Designing a minibinder for the flagellar secretion chaperone FliS

Target, FliS from unclassified Acidobacteriota: MMYKRSNTYQEIAVQTSSPTKLVVMLYEGTILFLQQSISAIESNDLDRKRQAVDRAVAVIQHLQSTLDMNRGGEVAAELDKLYSYIHSKILEGSTQLQIAPLEEAIKLLTVLLSGWEEAAKGKNNTRFQRLCSPGRLPNTGRFRLHV

Starting binder: MSDEEFFRKFAELLRAFIEQALAEEEEEKGGKKAGRSRLLEAAERYRSLVSAHPEFLRAFIEYFIRL

Folding the sequences together gives this model.
């Protein structure tokens, strides 16, 4: 069966254009796919479980690949570790048909999501972007921002 | 709060999420019930930090997450 709307998340995300809102939408999508995988396990529908897990893992891997590890310092390093941990919990739940590891992944993603949502509520950051122009970026991998 | 202090605390809280999740799992296996979840407490600190300085988190996204 063709899912013509499987690419809809990317099209909608591009149309909304805010980087912070894109991160929020990716997290929301991952949580939805994990909820779908739990439902599939409960229904003993292994094809649906595999499909939902594959989608969740794909988004986690995408989020992880978006991190600038050279410039993002300790925050990028810790977030990278957290994505690896979440990925491992997703695989644990999927391979062993256990709901608890999937629920743990959802819980952690939900905590992180709340922070991204707070960042998305911020006002236009025109003043901040002026202060953080390309000529002022850190060269050391530490975060140096003027506020 | 300086940006260096914010990002150090942000990283510490990210690390704590894994540690607190593992600690809760161990406590549940031992039959011990804590009154308030350690992960929930860390999550509240995280939300407090990022809501006080959303500009630093937004800057992290804009400069160090390549969407």
């Amino acid at each position: 069966m063709m899912y013509k709307r499987s690419n809809t998340y990317q099209e909608i995300a591009v149309q909304t254009s805010s980087p912070t809102k894109l991160v929020v939408m990716l997290y929301e999508g991952t949580i939805l796919f994990l909820q779908q995988s739990i439902s599939a396990i409960e229904s003993n529908d292994l094809d649906r479980k595999r499909q939902a897990v594959d989608r969740a893992v794909a988004v986690i891997q995408h989020l992880q690949s978006t991190l600038d590890m050279n410039r993002g310092g300790e925050v990028a390093a810790e977030l990278d570790k957290l994505y690896s941990y979440i990925h491992s919990k997703i695989l644990e739940g999927s391979t062993q048909l256990q709901i608890a590891p999937l629920e743990e992944a959802i819980k952690l993603l939900t905590v992180l999501l709340s922070g991204w949502e707070e960042a998305a509520k911020g006002k236009n950051n025109t003043r901040f972007q002026r202060l953080c122009s390309p000529g002022r970026l850190p060269n050391t991998g530490r975060f140096r921002l003027h506020v | 709060m300086s940006d260096e202090e914010f990002f150090r605390k942000f990283a510490e809280l990210l690390r704590a999420f894994i540690e607190q999740a593992l600690a809760e799992e161990e406590e549940e296996k031992g039959g011990k019930k804590a009154g308030r979840s350690r992960l929930l407490e860390a999550a509240e600190r995280y939300r407090s930090l990022v809501s006080a300085h959303p500009e630093f988190l937004r800057a992290f996204i804009e400069y160090f997450i390549r969407l």

All structures and outcomes here come from computation, not from experiment.

Round 1. Problem: The template, meaning the best design so far, receives D3E+E4R+P54G+L57R. Binder Asp3 touches target Arg144 and Leu145, Glu4 pairs with Arg142 and Arg144, Pro54 grazes Glu118 and Ala119, and Leu57 rests against Gly115, Trp116 and Ala119. Should we worry about binding? Solution: Yes, it is predicted to worsen greatly, and no reliable complex emerges. Arg4 would face like charges and Arg57 a nonpolar patch, though neither swap is isolated.

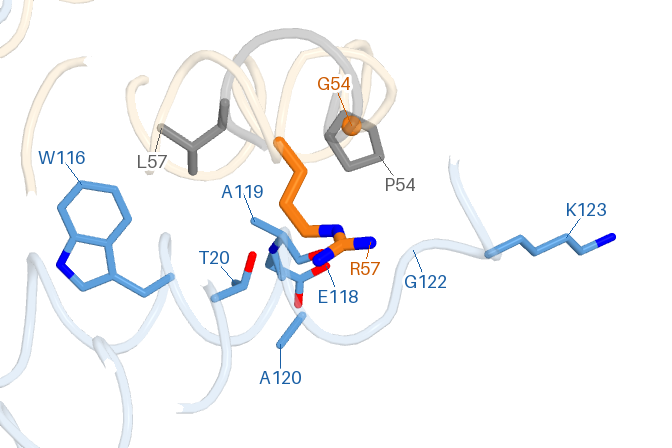
L57R and P54G, overlaid on the template's pose near target Trp116 and Ala119, with old side chains gray, new ones orange and target residues blue. In every panel, a dashed line is a polar contact in that particular model; the description keeps to bonds found in a majority of the models.

Round 2. Problem: Binder Ala11 sits against target Glu74 and Val75. Suppose A11G were present. Would the binder be poorer? Solution: Yes, a far poorer one is predicted. Gly11 only brushes Val75 and Glu78, and binder Glu4 and Phe7 lose contact with target Arg144 and Phe143, respectively. Alanine's methyl probably fills a small space while also stabilizing helix 1.

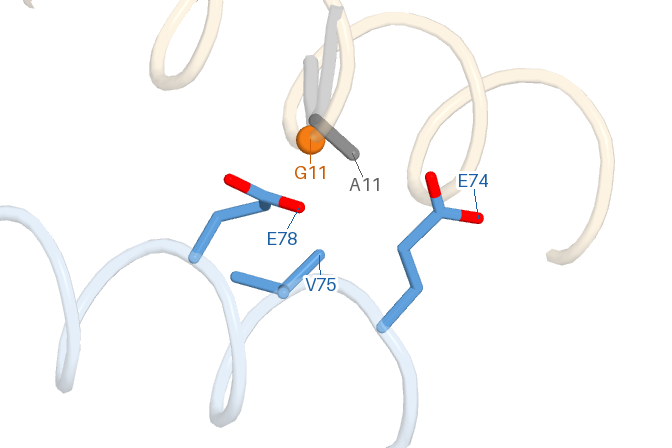
A11G beside target Glu74, Val75 and Glu78.

Round 3. Problem: Leu67, the binder's last residue, touches target Pro19, Leu22 and Thr66. Does L67W leave binding better or worse than the template's? Solution: Worse, by prediction. Trp67 keeps those partners and adds Val23 and Leu26, while binder Glu4 loses its salt bridge to target Arg144. The local contacts do not explain the drop.

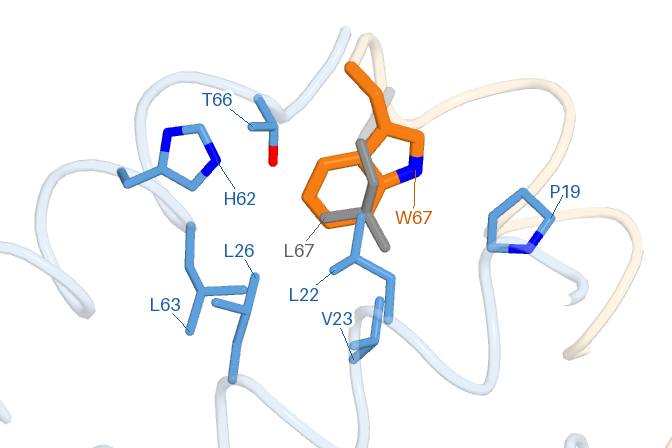
L67W among target Pro19, Leu22, Val23, Leu26 and Thr66.

Round 4. Problem: Consider A11G+R15T+P54G+Y63E. Binder Ala11 meets target Glu74 and Val75, Arg15 pairs with Glu74 and Glu78, Pro54 skims Glu118 and Ala119, and Tyr63 touches Cys132 and Leu137. Is affinity gained or lost? Solution: The prediction is a heavy loss, with no dependable binding mode. A11G is damaging even alone, and giving up Arg15's salt bridges may add to the cost.

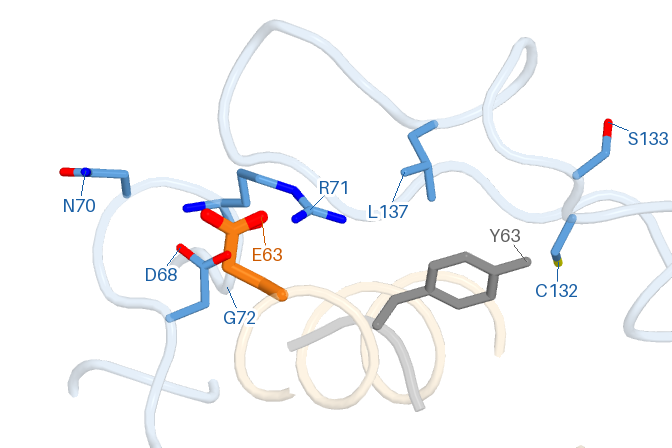
Y63E, overlaid on the template's pose near target Arg71, Cys132 and Leu137.

Round 5. Problem: Binder Glu4 pairs with target Arg142 and Arg144, and Ile18 contacts Lys81, Leu82 and Tyr85. Binder Tyr46 lies against target Val111, Leu112 and Gly115, hydrogen-bonding to Leu112's backbone, while Tyr63 touches Cys132 and Leu137. Is E4D+I18A+Y46F+Y63N tolerated without loss of affinity? Solution: No, predicted affinity falls. Asp4 finds no lasting partner, Ala18 reaches only Leu82, Phe46 lacks the hydrogen bond, and Asn63 trades its contacts for a backbone hydrogen bond to Arg71. Any of these losses could contribute.

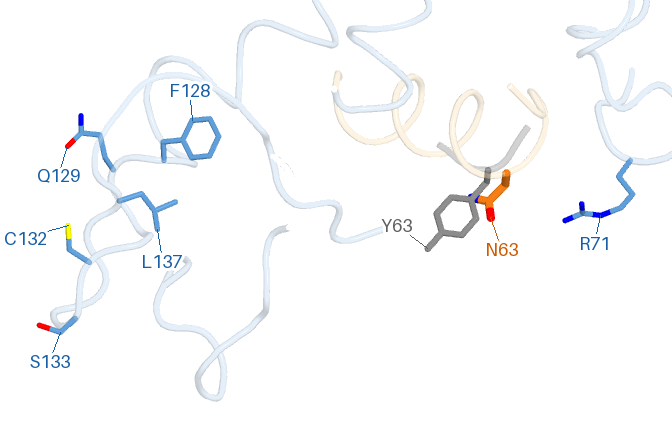
Y63N near target Arg71, Cys132 and Leu137.

Round 6. Problem: Next is D3Y+F7V+F56W+F64Q. Binder Asp3 touches target Arg144 and Leu145, Phe7 meets Val75, Phe143 and Leu145, and Phe56 grazes Leu145. Binder Phe64 contacts target Arg71, Gly72 and Phe143, with a backbone hydrogen bond to Asp68. Is this a gain or a loss? Solution: Seemingly a large loss, as the prediction cannot place the binder with confidence. Removing the rings at 7 and 64 may strip away useful packing, but the blame cannot be divided.

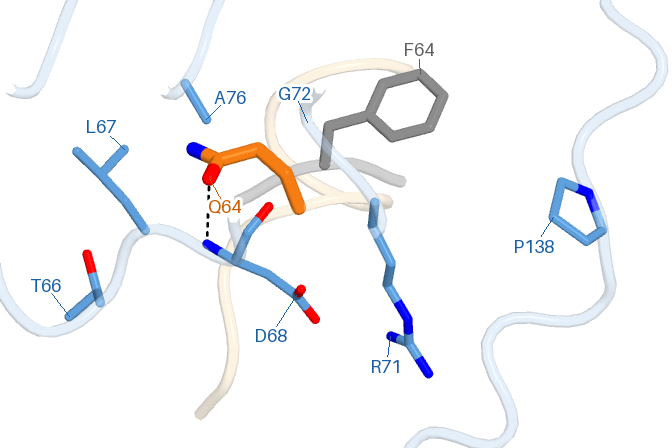
F64Q beside target Asp68, Arg71 and Gly72.

Round 7. Problem: Binder Phe10 rests against target Val75. Should we fear that F10K might wreck binding? Solution: Yes, binding is predicted to worsen sharply, with no credible complex. Lysine probably puts a charge in a nonpolar environment, disturbing the interface or the binder's own fold.

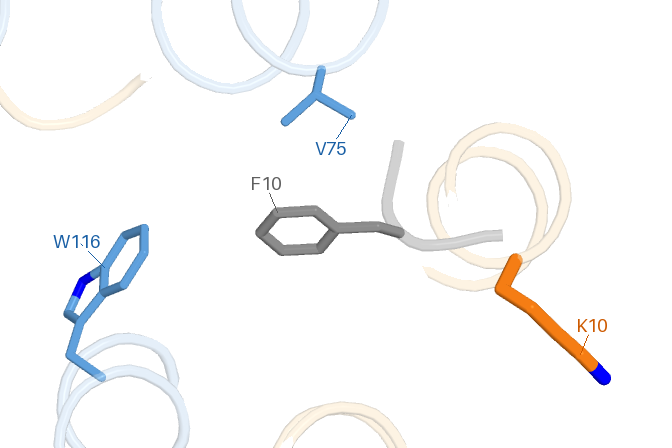
F10K, overlaid on the template's pose near target Val75 and Trp116.

Round 8. Problem: Suppose A21K+F64Y+I65S+L67Y were present. Binder Ala21 skims target Tyr85 and Glu104, Phe64 meets Asp68, Arg71, Gly72 and Phe143, Ile65 grazes Thr66 and Leu67, and Leu67 touches Pro19, Leu22 and Thr66. Would the binder be poorer? Solution: Yes, far poorer in the prediction, which settles on no trustworthy arrangement. The ring at 67 is one suspect, given round 3, but it is not tested alone.

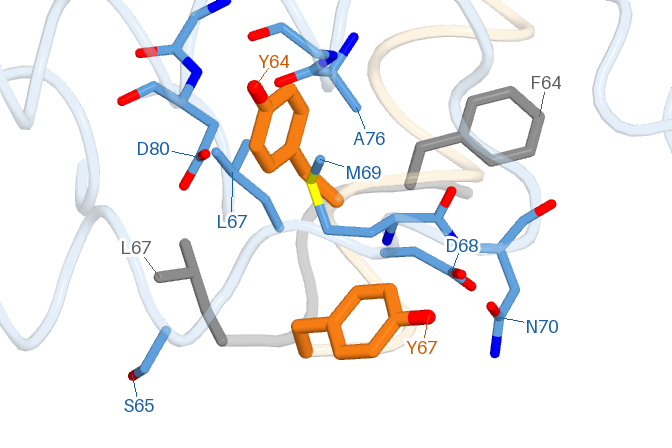
F64Y and L67Y, overlaid on the template's pose near target Leu67, Asp68 and Ala76.

Round 9. Problem: Binder Ile18 contacts target Lys81, Leu82 and Tyr85, and binder Leu22 also touches Tyr85. Does I18L+L22M leave binding better or worse? Solution: Better, by prediction, so this becomes the template. Both positions keep their partners. Binder Leu14 gains target Leu82, and Phe17 and Ala21 gain Leu108, although some contacts with target Cys132, Phe143 and Arg144 lapse. Together, the reshaped nonpolar side chains may seat helix 1 more snugly.

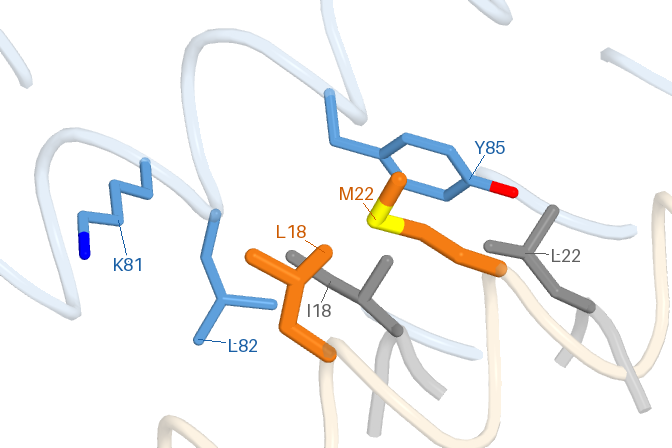
I18L and L22M against target Lys81, Leu82 and Tyr85.

Round 10. Problem: Binder Ala43 touches target Val111, Tyr46 meets Val111, Leu112 and Gly115, Pro54 brushes Glu118 and Ala119, and Arg66 shares a backbone hydrogen bond with Thr66. Does A43M+Y46F+P54I+R66N gain or lose affinity? Solution: It is expected to lose a great deal, and no convincing complex forms. Met43 may crowd Val111, and Phe46 cannot make tyrosine's hydrogen bond to Leu112, but neither cause is isolated.

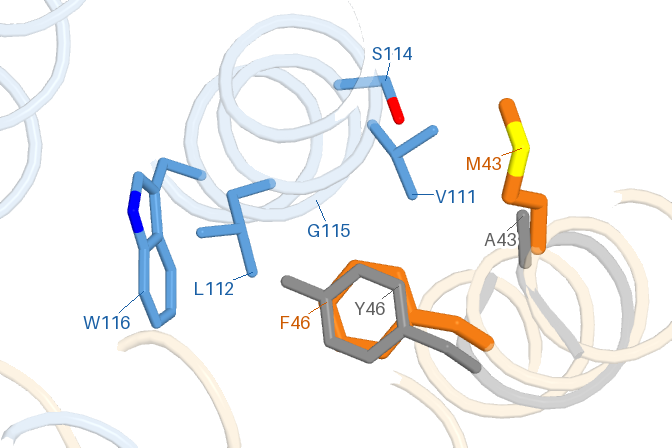
Y46F and A43M near target Val111, Leu112 and Gly115.

Round 11. Problem: Binder Phe7 and Ala11 both touch target Val75, and Ala11 also meets Glu74. Binder Glu25 hydrogen-bonds to target Tyr85 and pairs with Lys89 near the like-charged Glu92, while Ser51 grazes Glu118. Is F7L+A11F+E25D+S51A tolerated? Solution: No, predicted affinity drops steeply and the binder's placement is uncertain. Phenylalanine may be too bulky for the space at 11, though the other swaps could contribute.

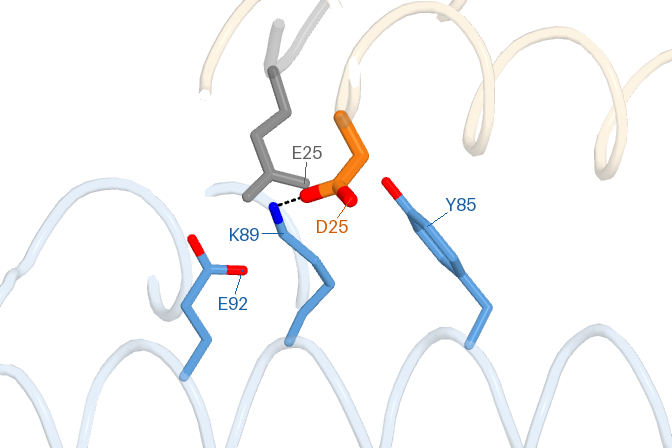
E25D near target Tyr85, Lys89 and Glu92.

Round 12. Problem: Binder Phe10 still leans on target Val75. Is F10L a gain or a loss? Solution: Seemingly a gain in predicted binding, and the swap joins the template. Leu10 keeps Val75, and binder Ala59 picks up target Phe128. Set beside F10K, this suggests the position needs nonpolar character but no ring. The contacts do not show why leucine does better.

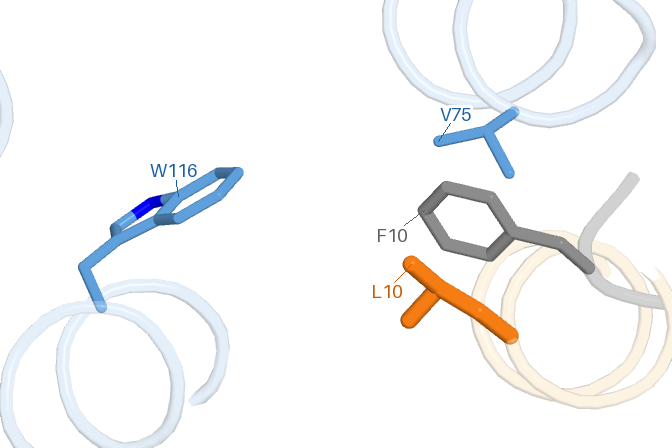
F10L near target Val75 and Trp116.

Round 13. Problem: Binder Ala21 touches target Leu108, Val50 meets Gly115, Pro54 skims Glu118 and Ala119, and Ala59 contacts Phe128. Is A21E+V50W+P54L+A59P cause for worry? Solution: Yes, binding is predicted to be far weaker, with no reliable docking. Plausible causes include a charge beside Leu108, a bulky ring against Gly115 and a proline disrupting helix 3.

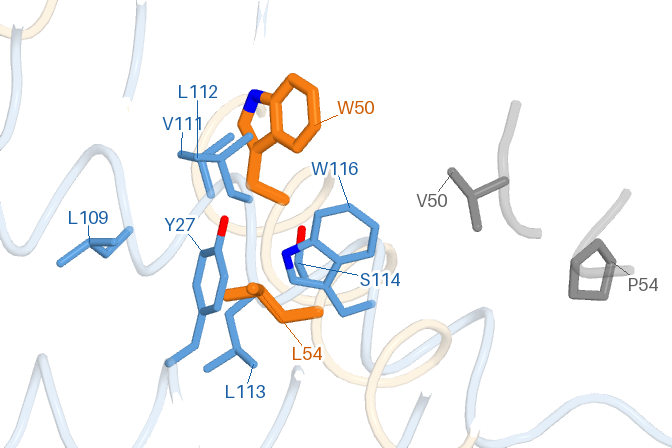
V50W and P54L, overlaid on the template's pose near target Val111, Leu112 and Trp116.

Round 14. Problem: Binder Glu25 pairs with target Lys89, Ile61 touches Pro19, Thr20 and Trp116, Tyr63 meets Phe128, and Phe64 contacts Asp68, Arg71, Gly72 and Phe143. Suppose E25S+I61A+Y63E+F64Y were present. Would the binder be poorer? Solution: No, a better one is predicted, and all four swaps enter the template. Ser25 hydrogen-bonds to Lys89, Ala61 keeps only Thr20, and Glu63 makes a salt bridge and a backbone hydrogen bond with Arg71. Tyr64 leaves Phe143 and lies against Asp68, keeping its backbone bond there. Binder Lys29 also pairs with target Glu92. The new charge pairs may help, but no swap earns sole credit. Y63E and F64Y also appear in rounds 4 and 8, so their companions or the older template probably explain those losses.

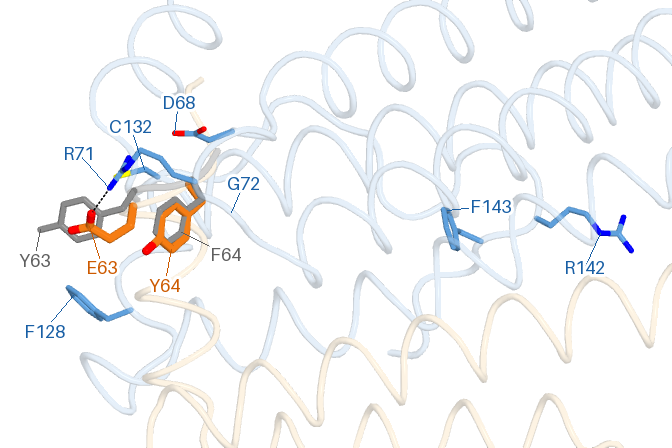
F64Y and Y63E beside target Asp68, Arg71 and Gly72.

Round 15. Problem: Binder Arg58 touches target Thr20 and Gly122 and hydrogen-bonds to Ala119's backbone. Does R58M leave binding better or worse? Solution: Neither; predicted binding is about equal, and the template stays. Met58 retains only Thr20, and binder Lys29 loses its salt bridge to target Glu92. Those polar contacts therefore seem to matter little.

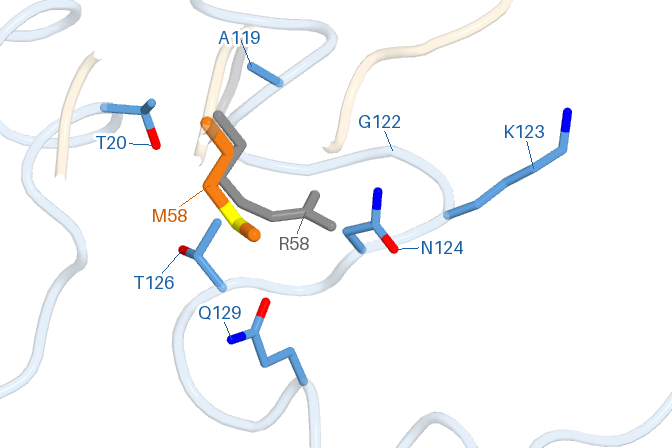
R58M near target Thr20, Ala119 and Gly122.

Round 16. Problem: Binder Ala21 meets target Leu108, and Tyr46 covers Val111, Leu112 and Gly115 while hydrogen-bonding to Leu112's backbone. Does A21Y+Y46S gain or lose affinity? Solution: It loses much of its predicted affinity. Tyr21 reaches Tyr85, Glu104 and Leu108 and hydrogen-bonds to Glu104's backbone, but Ser46 holds no consistent contact. The binder moves, parting its Leu57 from target Gly115. The missing ring at 46, the added bulk at 21, or both may unseat it.

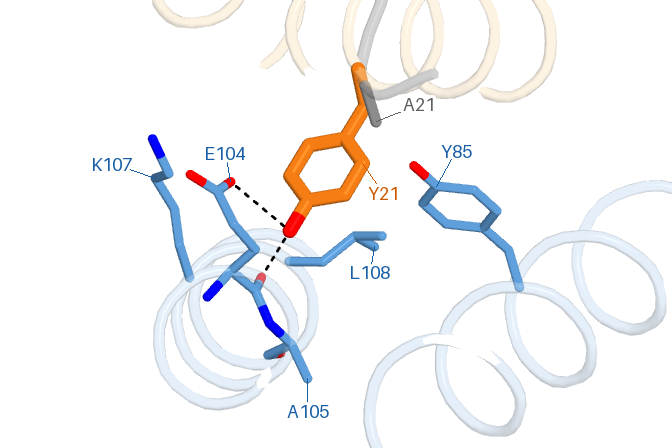
A21Y among target Tyr85, Glu104 and Leu108.

Round 17. Problem: Binder Phe7 touches target Val75, and Ser51 grazes Glu118. Is F7Y+S51K tolerated? Solution: Yes, with predicted affinity essentially unchanged, so the template stays. Tyr7 keeps Val75, presumably because the ring is preserved, and Lys51 only brushes Glu118 without forming a salt bridge.

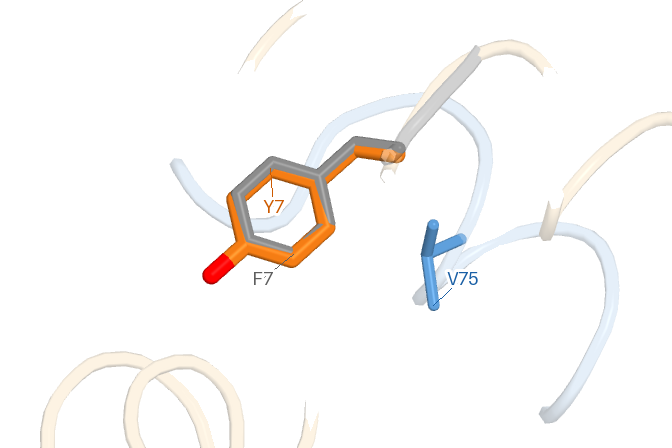
F7Y beside target Val75.

The best design is the round 14 variant, carrying F10L+I18L+L22M+E25S+I61A+Y63E+F64Y. Its modelled interface is confident, and it is predicted to bind far better than the start.

Final binder: MSDEEFFRKLAELLRAFLEQAMAESEEEKGGKKAGRSRLLEAAERYRSLVSAHPEFLRAFAEEYIRL

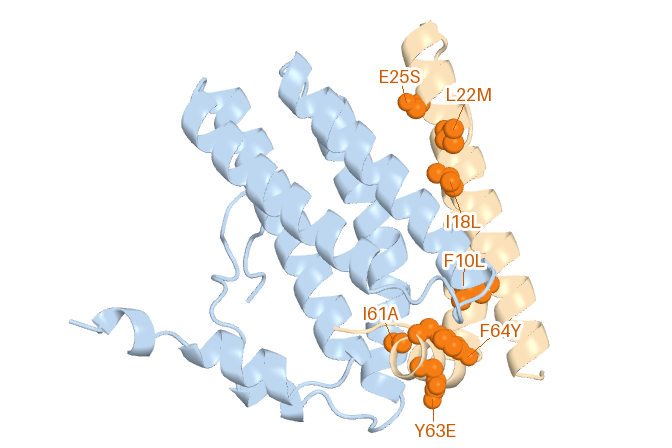
The final complex, with the target pale blue, the binder pale orange and side chains that differ from the start as orange spheres.

The predictions favor a largely nonpolar binding face. On binder helix 1, that means leucine at 10 and alanine at 11 against target Val75, Leu14, Phe17 and Leu18 around target Leu82, and Met22 against Tyr85. Binder Ala21, Ala43, Tyr46, Val50 and Leu57 follow the target surface from Leu108 to Ala119, with Tyr46 supplying both a ring and a hydrogen bond, while Phe60 covers target Val75 and Leu79. At the edges, the favored design sets binder Arg15 by target Glu78, Ser25 by Lys89, Glu63 by Arg71 and Tyr64 by Asp68. Binder positions 7, 51 and 58 accept some variation.

The clearest things to avoid, each predicted to weaken binding on its own, are lysine at binder position 10, glycine at 11 and tryptophan at 67. Evidence from combined swaps also cautions against enlarging residues 11, 21, 43 or 50, shrinking 18, replacing Tyr46 or Pro54, and putting a charge at 57.